# Shaping a minibinder for a bacterial N-acetyltransferase domain

The binder covers a surface of helices and loops on a bacterial N-acetyltransferase domain-containing protein. Prolines, aliphatic side chains and aromatic rings lie there alongside charged residues.

Target sequence: MILETERLILRPWELTDAEYLFQYASHPAVGPIAGWSPHTSVKNSREIIENILSAPETYAVVLKELSHPVGSIGLKIGSASNKGIPDTEGEIGYWIGAPFWGQGLIPEASRKIMQHGFEDLGLQRLWCGYFDGNIKSKRVQEKCGFTYHHTANNVSCAIEGLLRTEHITCITRQEWERSH

The starting design is a helical minibinder of 76 residues: RTPEEEARIYEFAGSLSKEQFAVLMKFYQNNGFGELEALLIAYEYLNQHGPEELDAFVEFAKKELEAEENDDDDQQ

Structure prediction before any mutation:
Amino acid sequence: MILETERLILRPWELTDAEYLFQYASHPAVGPIAGWSPHTSVKNSREIIENILSAPETYAVVLKELSHPVGSIGLKIGSASNKGIPDTEGEIGYWIGAPFWGQGLIPEASRKIMQHGFEDLGLQRLWCGYFDGNIKSKRVQEKCGFTYHHTANNVSCAIEGLLRTEHITCITRQEWERSH
Amino acid sequence: RTPEEEARIYEFAGSLSKEQFAVLMKFYQNNGFGELEALLIAYEYLNQHGPEELDAFVEFAKKELEAEENDDDDQQ
């Protein structure tokens, strides 16, 4: 599936993306704030494309101006999410390279993924979360119409031994339809 | 983490200037990290990319902290 916005192409990750993935995902601010360890090499990034980013509904965020990936966004439907949600619901996750922060690109990608989840996939509710202190992600979720649902403490992330506090937000299909 | 790994991380912390340490701690603590976790991340970046890239990251983090302060000004 390929999705398009004003500035972005959302497409499946390709193994040839590994160098651009490494360029942005090796940055010490990007992964750790989102709950994963910085990538360690182009080979490590290629392995992550092959084994993790190949998952269904997982997209490279390609900036049209540069014609290469600058981030990732995706949907985890039902049991693909670790939040115990039914198969009629999905969880949105995303990150973008540090040079592209503050340009509204993730809200733009998120609105397209929400449209896809509600209209094409027939999902009834979308979930998102941000770790405590991640104000940029909180603002993204607010801009996209997500509202606070609950806070989970002692949440495991991909960084071994690190437990986080996560604020969980959601938006129902009815709420989305009323504003779109 | 072993005691030996923690010792290397704290030795790294001692090699930072006071300004570098303060910027890194503020940046990561604003994002929910504890001191040891923040130091581990910075230490791994130093090992992968060298001291020039670590210095550039510290400067990036300083600019991000300044931008957050400016965002608060819109409430006047």

All structures and effects on binding described here are computed predictions, with no laboratory measurement behind them. Each trial mutates the working design, the best binder so far. Residues belong to the binder unless marked as the target's.

## F33→L/Y45→F

How does F33→L/Y45→F affect the predicted favourability of binding? It stays about the same.

In a binder loop, F33 touches target P32, I33, L162 and R164, while the smaller leucine keeps only target P32 and R164. On helix 3, F45 meets target P28 as tyrosine does, suggesting that the hydroxyl is dispensable. The binder shifts position, and the starting design is retained.

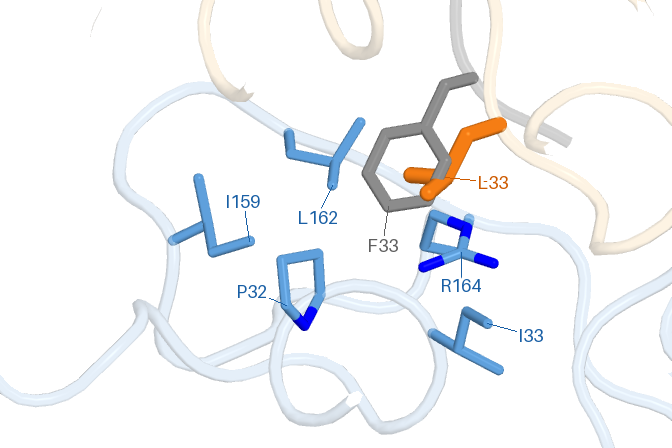
F33→L near target P32, I33, L162 and R164, with the old side chain gray, the new one orange and target residues blue. Throughout, dashed lines are the polar contacts of just the one model drawn; the text goes by what most predictions agree on, which may be fewer bonds.

## G32→K

Is the G32→K variant a weaker or stronger partner for the target? Much stronger, the prediction says.

Loop residue G32 only grazes target D132, whereas lysine lies against target D132 and G133. Elsewhere, F60 gains contact with target A29. A long, positive side chain probably suits this spot beside an acidic residue. The variant becomes the working design.

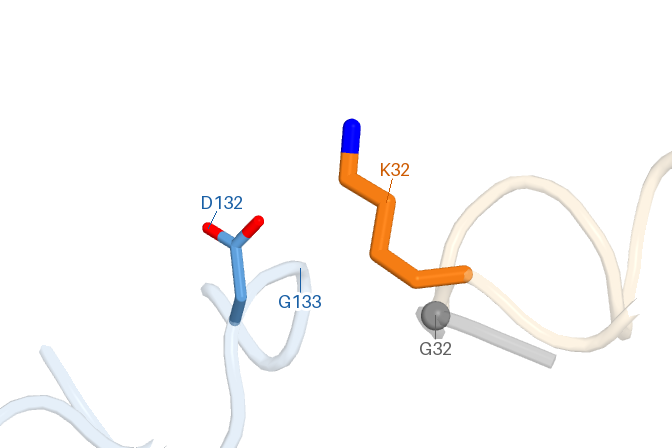
G32→K beside target D132 and G133.

## Q75→G

Does Q75→G make a better binder than the working design? No, they are predicted to be on par.

Neither residue at this tail position holds a steady contact with the target, so there seems little to lose. Q75 stays.

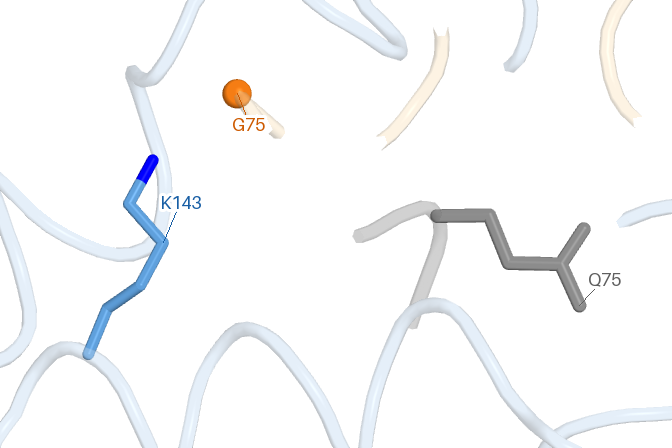
Q75→G near target K143, with the old binder laid onto the new pose.

## F33→L/Q48→R

What happens to the computed favourability of binding with F33→L/Q48→R? It goes up.

L33 gives up target I33 but keeps target P32, L162 and R164. On helix 3, R48 touches target T40 as glutamine does. The binder shifts, and K32 forms a salt bridge with target D132. That pairing may explain the gain, though neither mutation can take the credit alone. Both are carried forward.

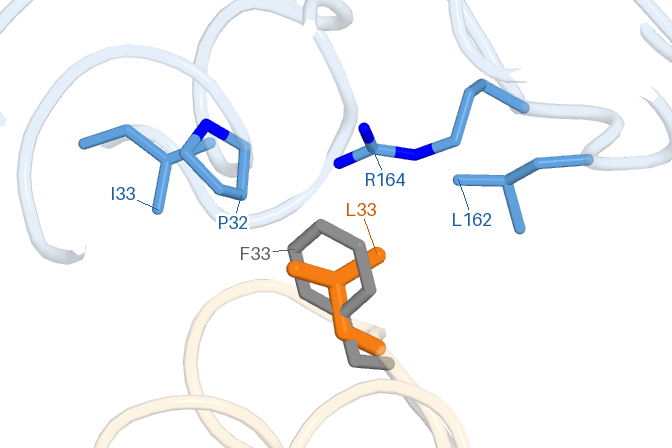
F33→L among target P32, I33, L162 and R164.

## I41→H/Y45→R

Is the I41→H/Y45→R variant a weaker or stronger partner? Far weaker, as modelled.

On helix 3, I41 rests against target P28 and P32, and Y45 against target P28. The variant cannot be placed reliably, so its contacts are unknown. Polar or charged side chains are plausibly a poor cover for these nonpolar proline rings. Both mutations are dropped.

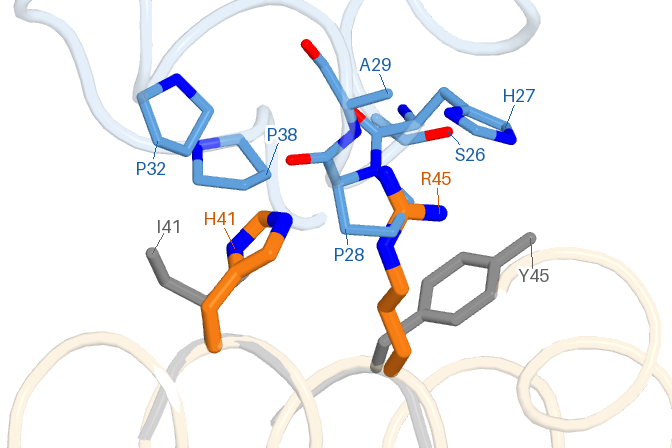
I41→H/Y45→R laid onto the earlier pose, near target P28 and P32.

## F27→M

Does F27→M improve on the working design? No, it is predicted to bind far more poorly.

F27, on helix 2, sits against target A29, which methionine scarcely reaches. K32 gains target G133, but F57 loses target H27 and A29. The rigid ring may support neighbouring contacts in a way that a flexible chain cannot. F27 stays.

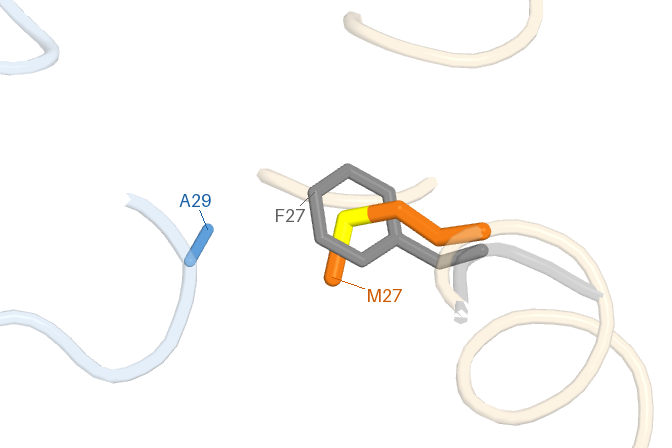
F27→M beside target A29.

## N31→W

How does N31→W change the predicted favourability of binding? It goes down.

Both residues at this helix 2 position touch target I33 and hydrogen-bond through their backbone to target R164. K32 gains target G133, while F57 and F60 both lose target A29, so the bulky indole may disturb the fit nearby. N31 is retained.

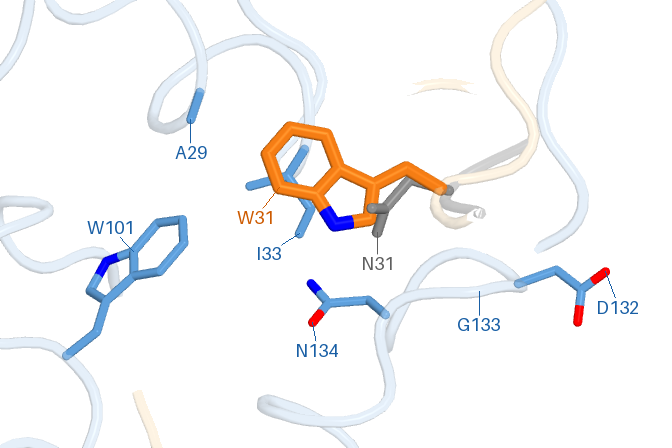
N31→W near target A29, I33, W101 and D132.

## L24→I/E37→L/Y43→F/H49→F

Is the L24→I/E37→L/Y43→F/H49→F variant a weaker or stronger partner? Stronger, by prediction.

On helix 3, E37 only brushes target I159, whereas L37 settles against target L162. F49 keeps histidine's contact with target F22 and adds target S26. Positions 24 and 43 make no steady target contact before or after. Elsewhere, R48 gains a hydrogen bond to the backbone of target T40, and Q76 reaches target K143.

Better hydrophobic matching at 37 and 49 is a reasonable explanation, but no mutation is isolated. All four enter the working design.

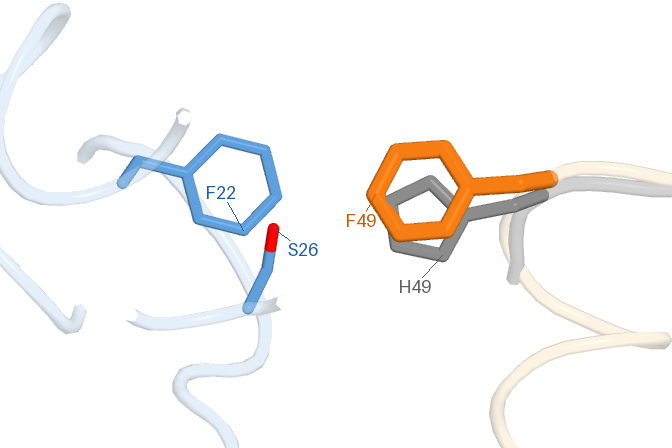
H49→F beside target F22 and S26.

## F27→W/L37→E/F49→Y/Q75→H

Does F27→W/L37→E/F49→Y/Q75→H give a better binder? No, a much poorer one is predicted.

W27 keeps target A29 and adds target W101. Y49 keeps target F22 and now hydrogen-bonds to target S26. However, E37 loses target L162, L33 loses target P32 and R164, and Q76 leaves target K143. Position 75 remains unengaged. Losses around 33 and 37 may outweigh the new contacts, and the set is discarded.

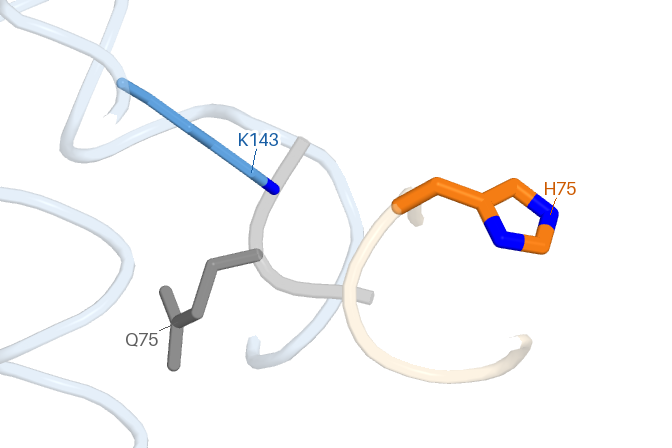
Q75→H near target K143, with the old binder laid onto the new pose.

## E64→N/D72→E

How is the computed favourability of binding affected by E64→N/D72→E? It is essentially unchanged.

On helix 4, E64 lies against target W101 and forms a salt bridge with target K136. The shorter, neutral asparagine hardly reaches either, and tail position 72 has no steady contact in either form. The bridge seems to add little, perhaps because water competes for its charges. The working design stands.

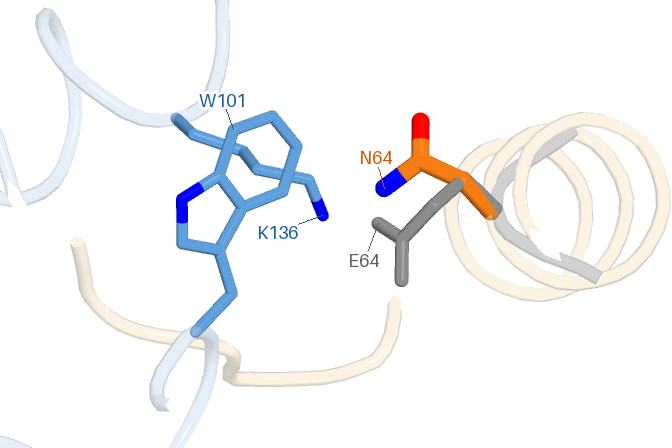
E64→N beside target W101 and K136.

## Y28→R/D72→L

Is the Y28→R/D72→L variant a weaker or stronger partner? It is expected to be far weaker.

Y28, on helix 2, hydrogen-bonds to the backbone of target P28, while D72 has no steady partner. The variant has no dependable placement. Losing the tyrosine is the likelier cause, although the pair is not separated. Neither mutation is kept.

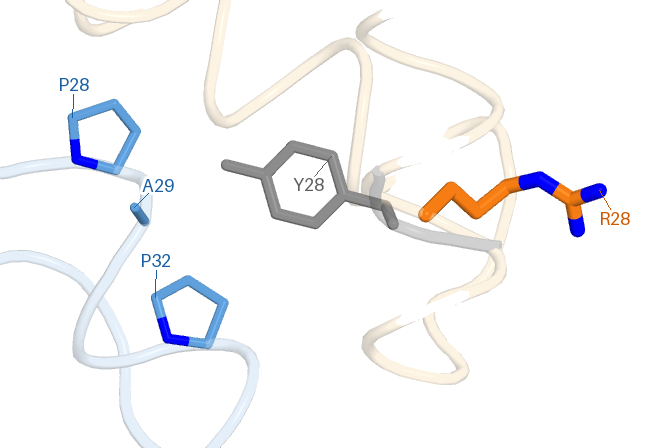
Y28→R laid onto the earlier pose, near target P28, A29 and P32.

## Y28→P/K32→L/I41→L/D73→L

Does Y28→P/K32→L/I41→L/D73→L outperform the working design? No, its predicted binding is far poorer.

The mutations remove the side chains that bond to the backbone of target P28 and pair with target D132. They also reshape I41, which covers target P28 and P32, and replace D73, which skims target R139. Proline may distort helix 2 as well. With no reliable bound arrangement, the blame cannot be divided, and the set is dropped.

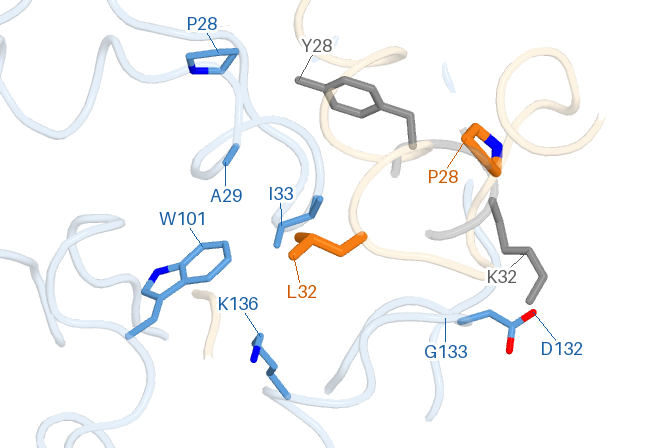
K32→L and Y28→P laid onto the earlier pose, near target P28, I33 and D132.

## F57→V/F60→V

What does F57→V/F60→V do to the modelled favourability of binding? It falls sharply.

On helix 4, F57 covers target H27, P28 and A29, and F60 spans target H27, A29, A98 and W101. The variant's position on the target is uncertain. Valine is probably too short to fill this space, and it is also less suited to a helix. Both phenylalanines stay.

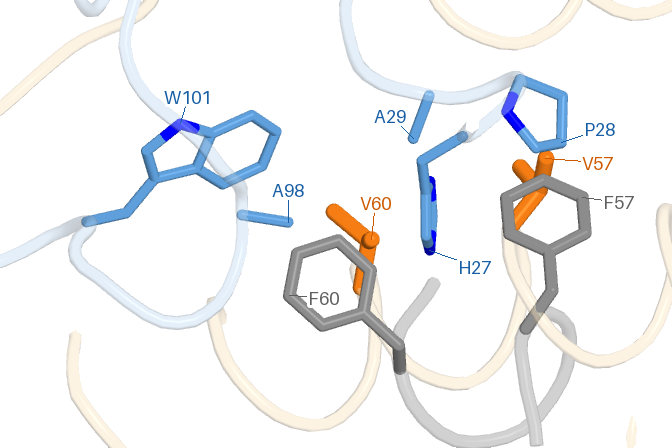
F57→V/F60→V near target H27, P28, A29, A98 and W101.

## Q76→L

Is the Q76→L variant a weaker or stronger partner? Apparently neither, in the prediction.

The terminal glutamine touches target K143, while leucine instead lies among target Y94, I96, W101, I106, K136 and V140. The contacts do not explain why this broader, largely hydrophobic fit brings no gain. Q76 is retained.

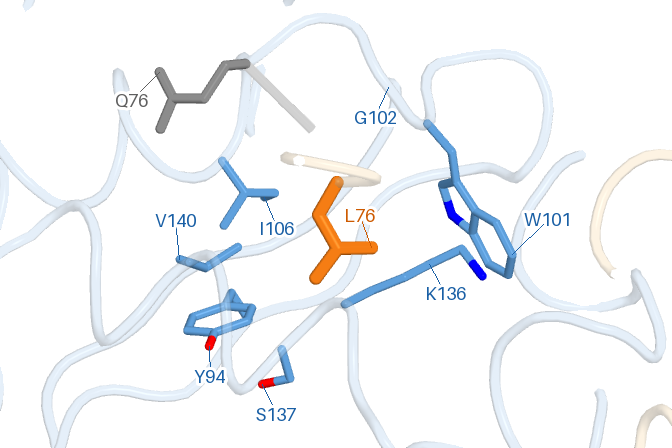
Q76→L near target Y94, W101, I106 and V140, with the old binder laid onto the new pose.

## Y45→L/D72→W

Is the Y45→L/D72→W version a better binder? No, it is predicted to be poorer.

L45 still touches target P28 and position 72 remains unengaged, but F57 loses target H27. Since phenylalanine is tolerated at 45 in the first trial, an aromatic ring may suit the proline better than leucine does, though W72 could also contribute. Neither mutation is adopted.

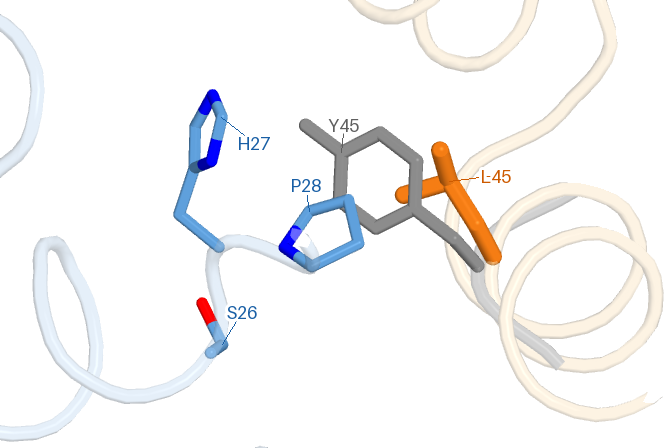
Y45→L beside target S26, H27 and P28.

## K32→G/Y45→F/R48→E/E59→A

How does K32→G/Y45→F/R48→E/E59→A affect the predicted favourability of binding? It drops a long way.

G32 loses the salt bridge to target D132, and E48 gives up arginine's contacts with target F22 and T40. Position 59, on helix 4, has no steady contact either way. The binder shifts, moving residue 45 from target P28 to target P32, S37 and P38.

E68 gains a salt bridge with target K136, but L33, I41 and F49 lose target L162, P28 and F22, respectively. Removing K32 probably contributes, given its earlier effect alone. The working design is unchanged.

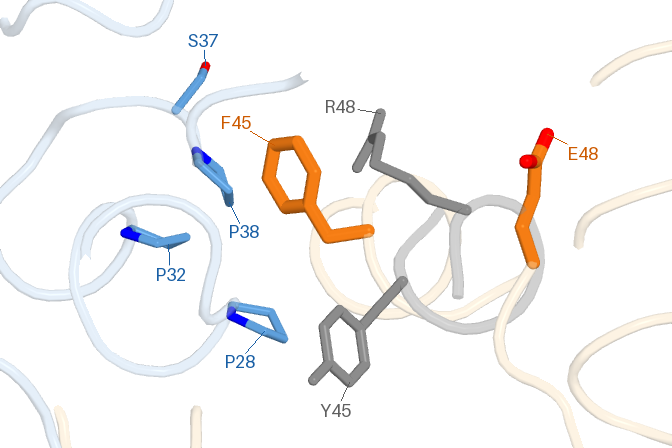
Y45→F/R48→E near target P28, P32, S37 and P38, with the old binder laid onto the new pose.

## The resulting design

The best design carries L24→I/G32→K/F33→L/E37→L/Y43→F/Q48→R/H49→F and is predicted to bind far better than the start.

Its sequence is: RTPEEEARIYEFAGSLSKEQFAVIMKFYQNNKLGELLALLIAFEYLNRFGPEELDAFVEFAKKELEAEENDDDDQQ

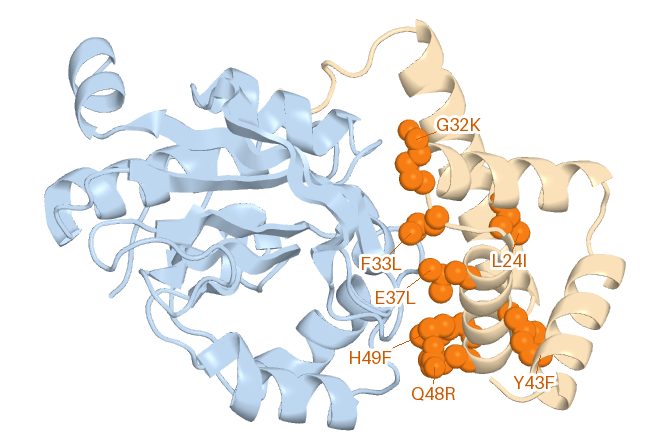
The whole complex, with the target pale blue, the binder pale orange and side chains that differ from the start as orange spheres.

## What this target wants from a binder

The predictions favour a nonpolar cover over target H27, P28, A29 and P32, built from phenylalanines at 27, 57 and 60, isoleucine at 41 and an aromatic ring at 45. Leucines at 33 and 37 meet target L162, and F49 meets target F22, though their support comes from combined mutations.

Among polar residues, lysine at 32, facing target D132, has the clearest support. The favoured design also keeps Y28 and R48 for hydrogen bonds to the target backbone, and a compact N31 beside target I33.

The predictions argue against methionine at 27, tryptophan at 31, polar replacements at 41 and 45 together, and shrinking both 57 and 60. The salt bridge from E64 appears dispensable, and the single mutations at tail positions 75 and 76 bring no predicted gain.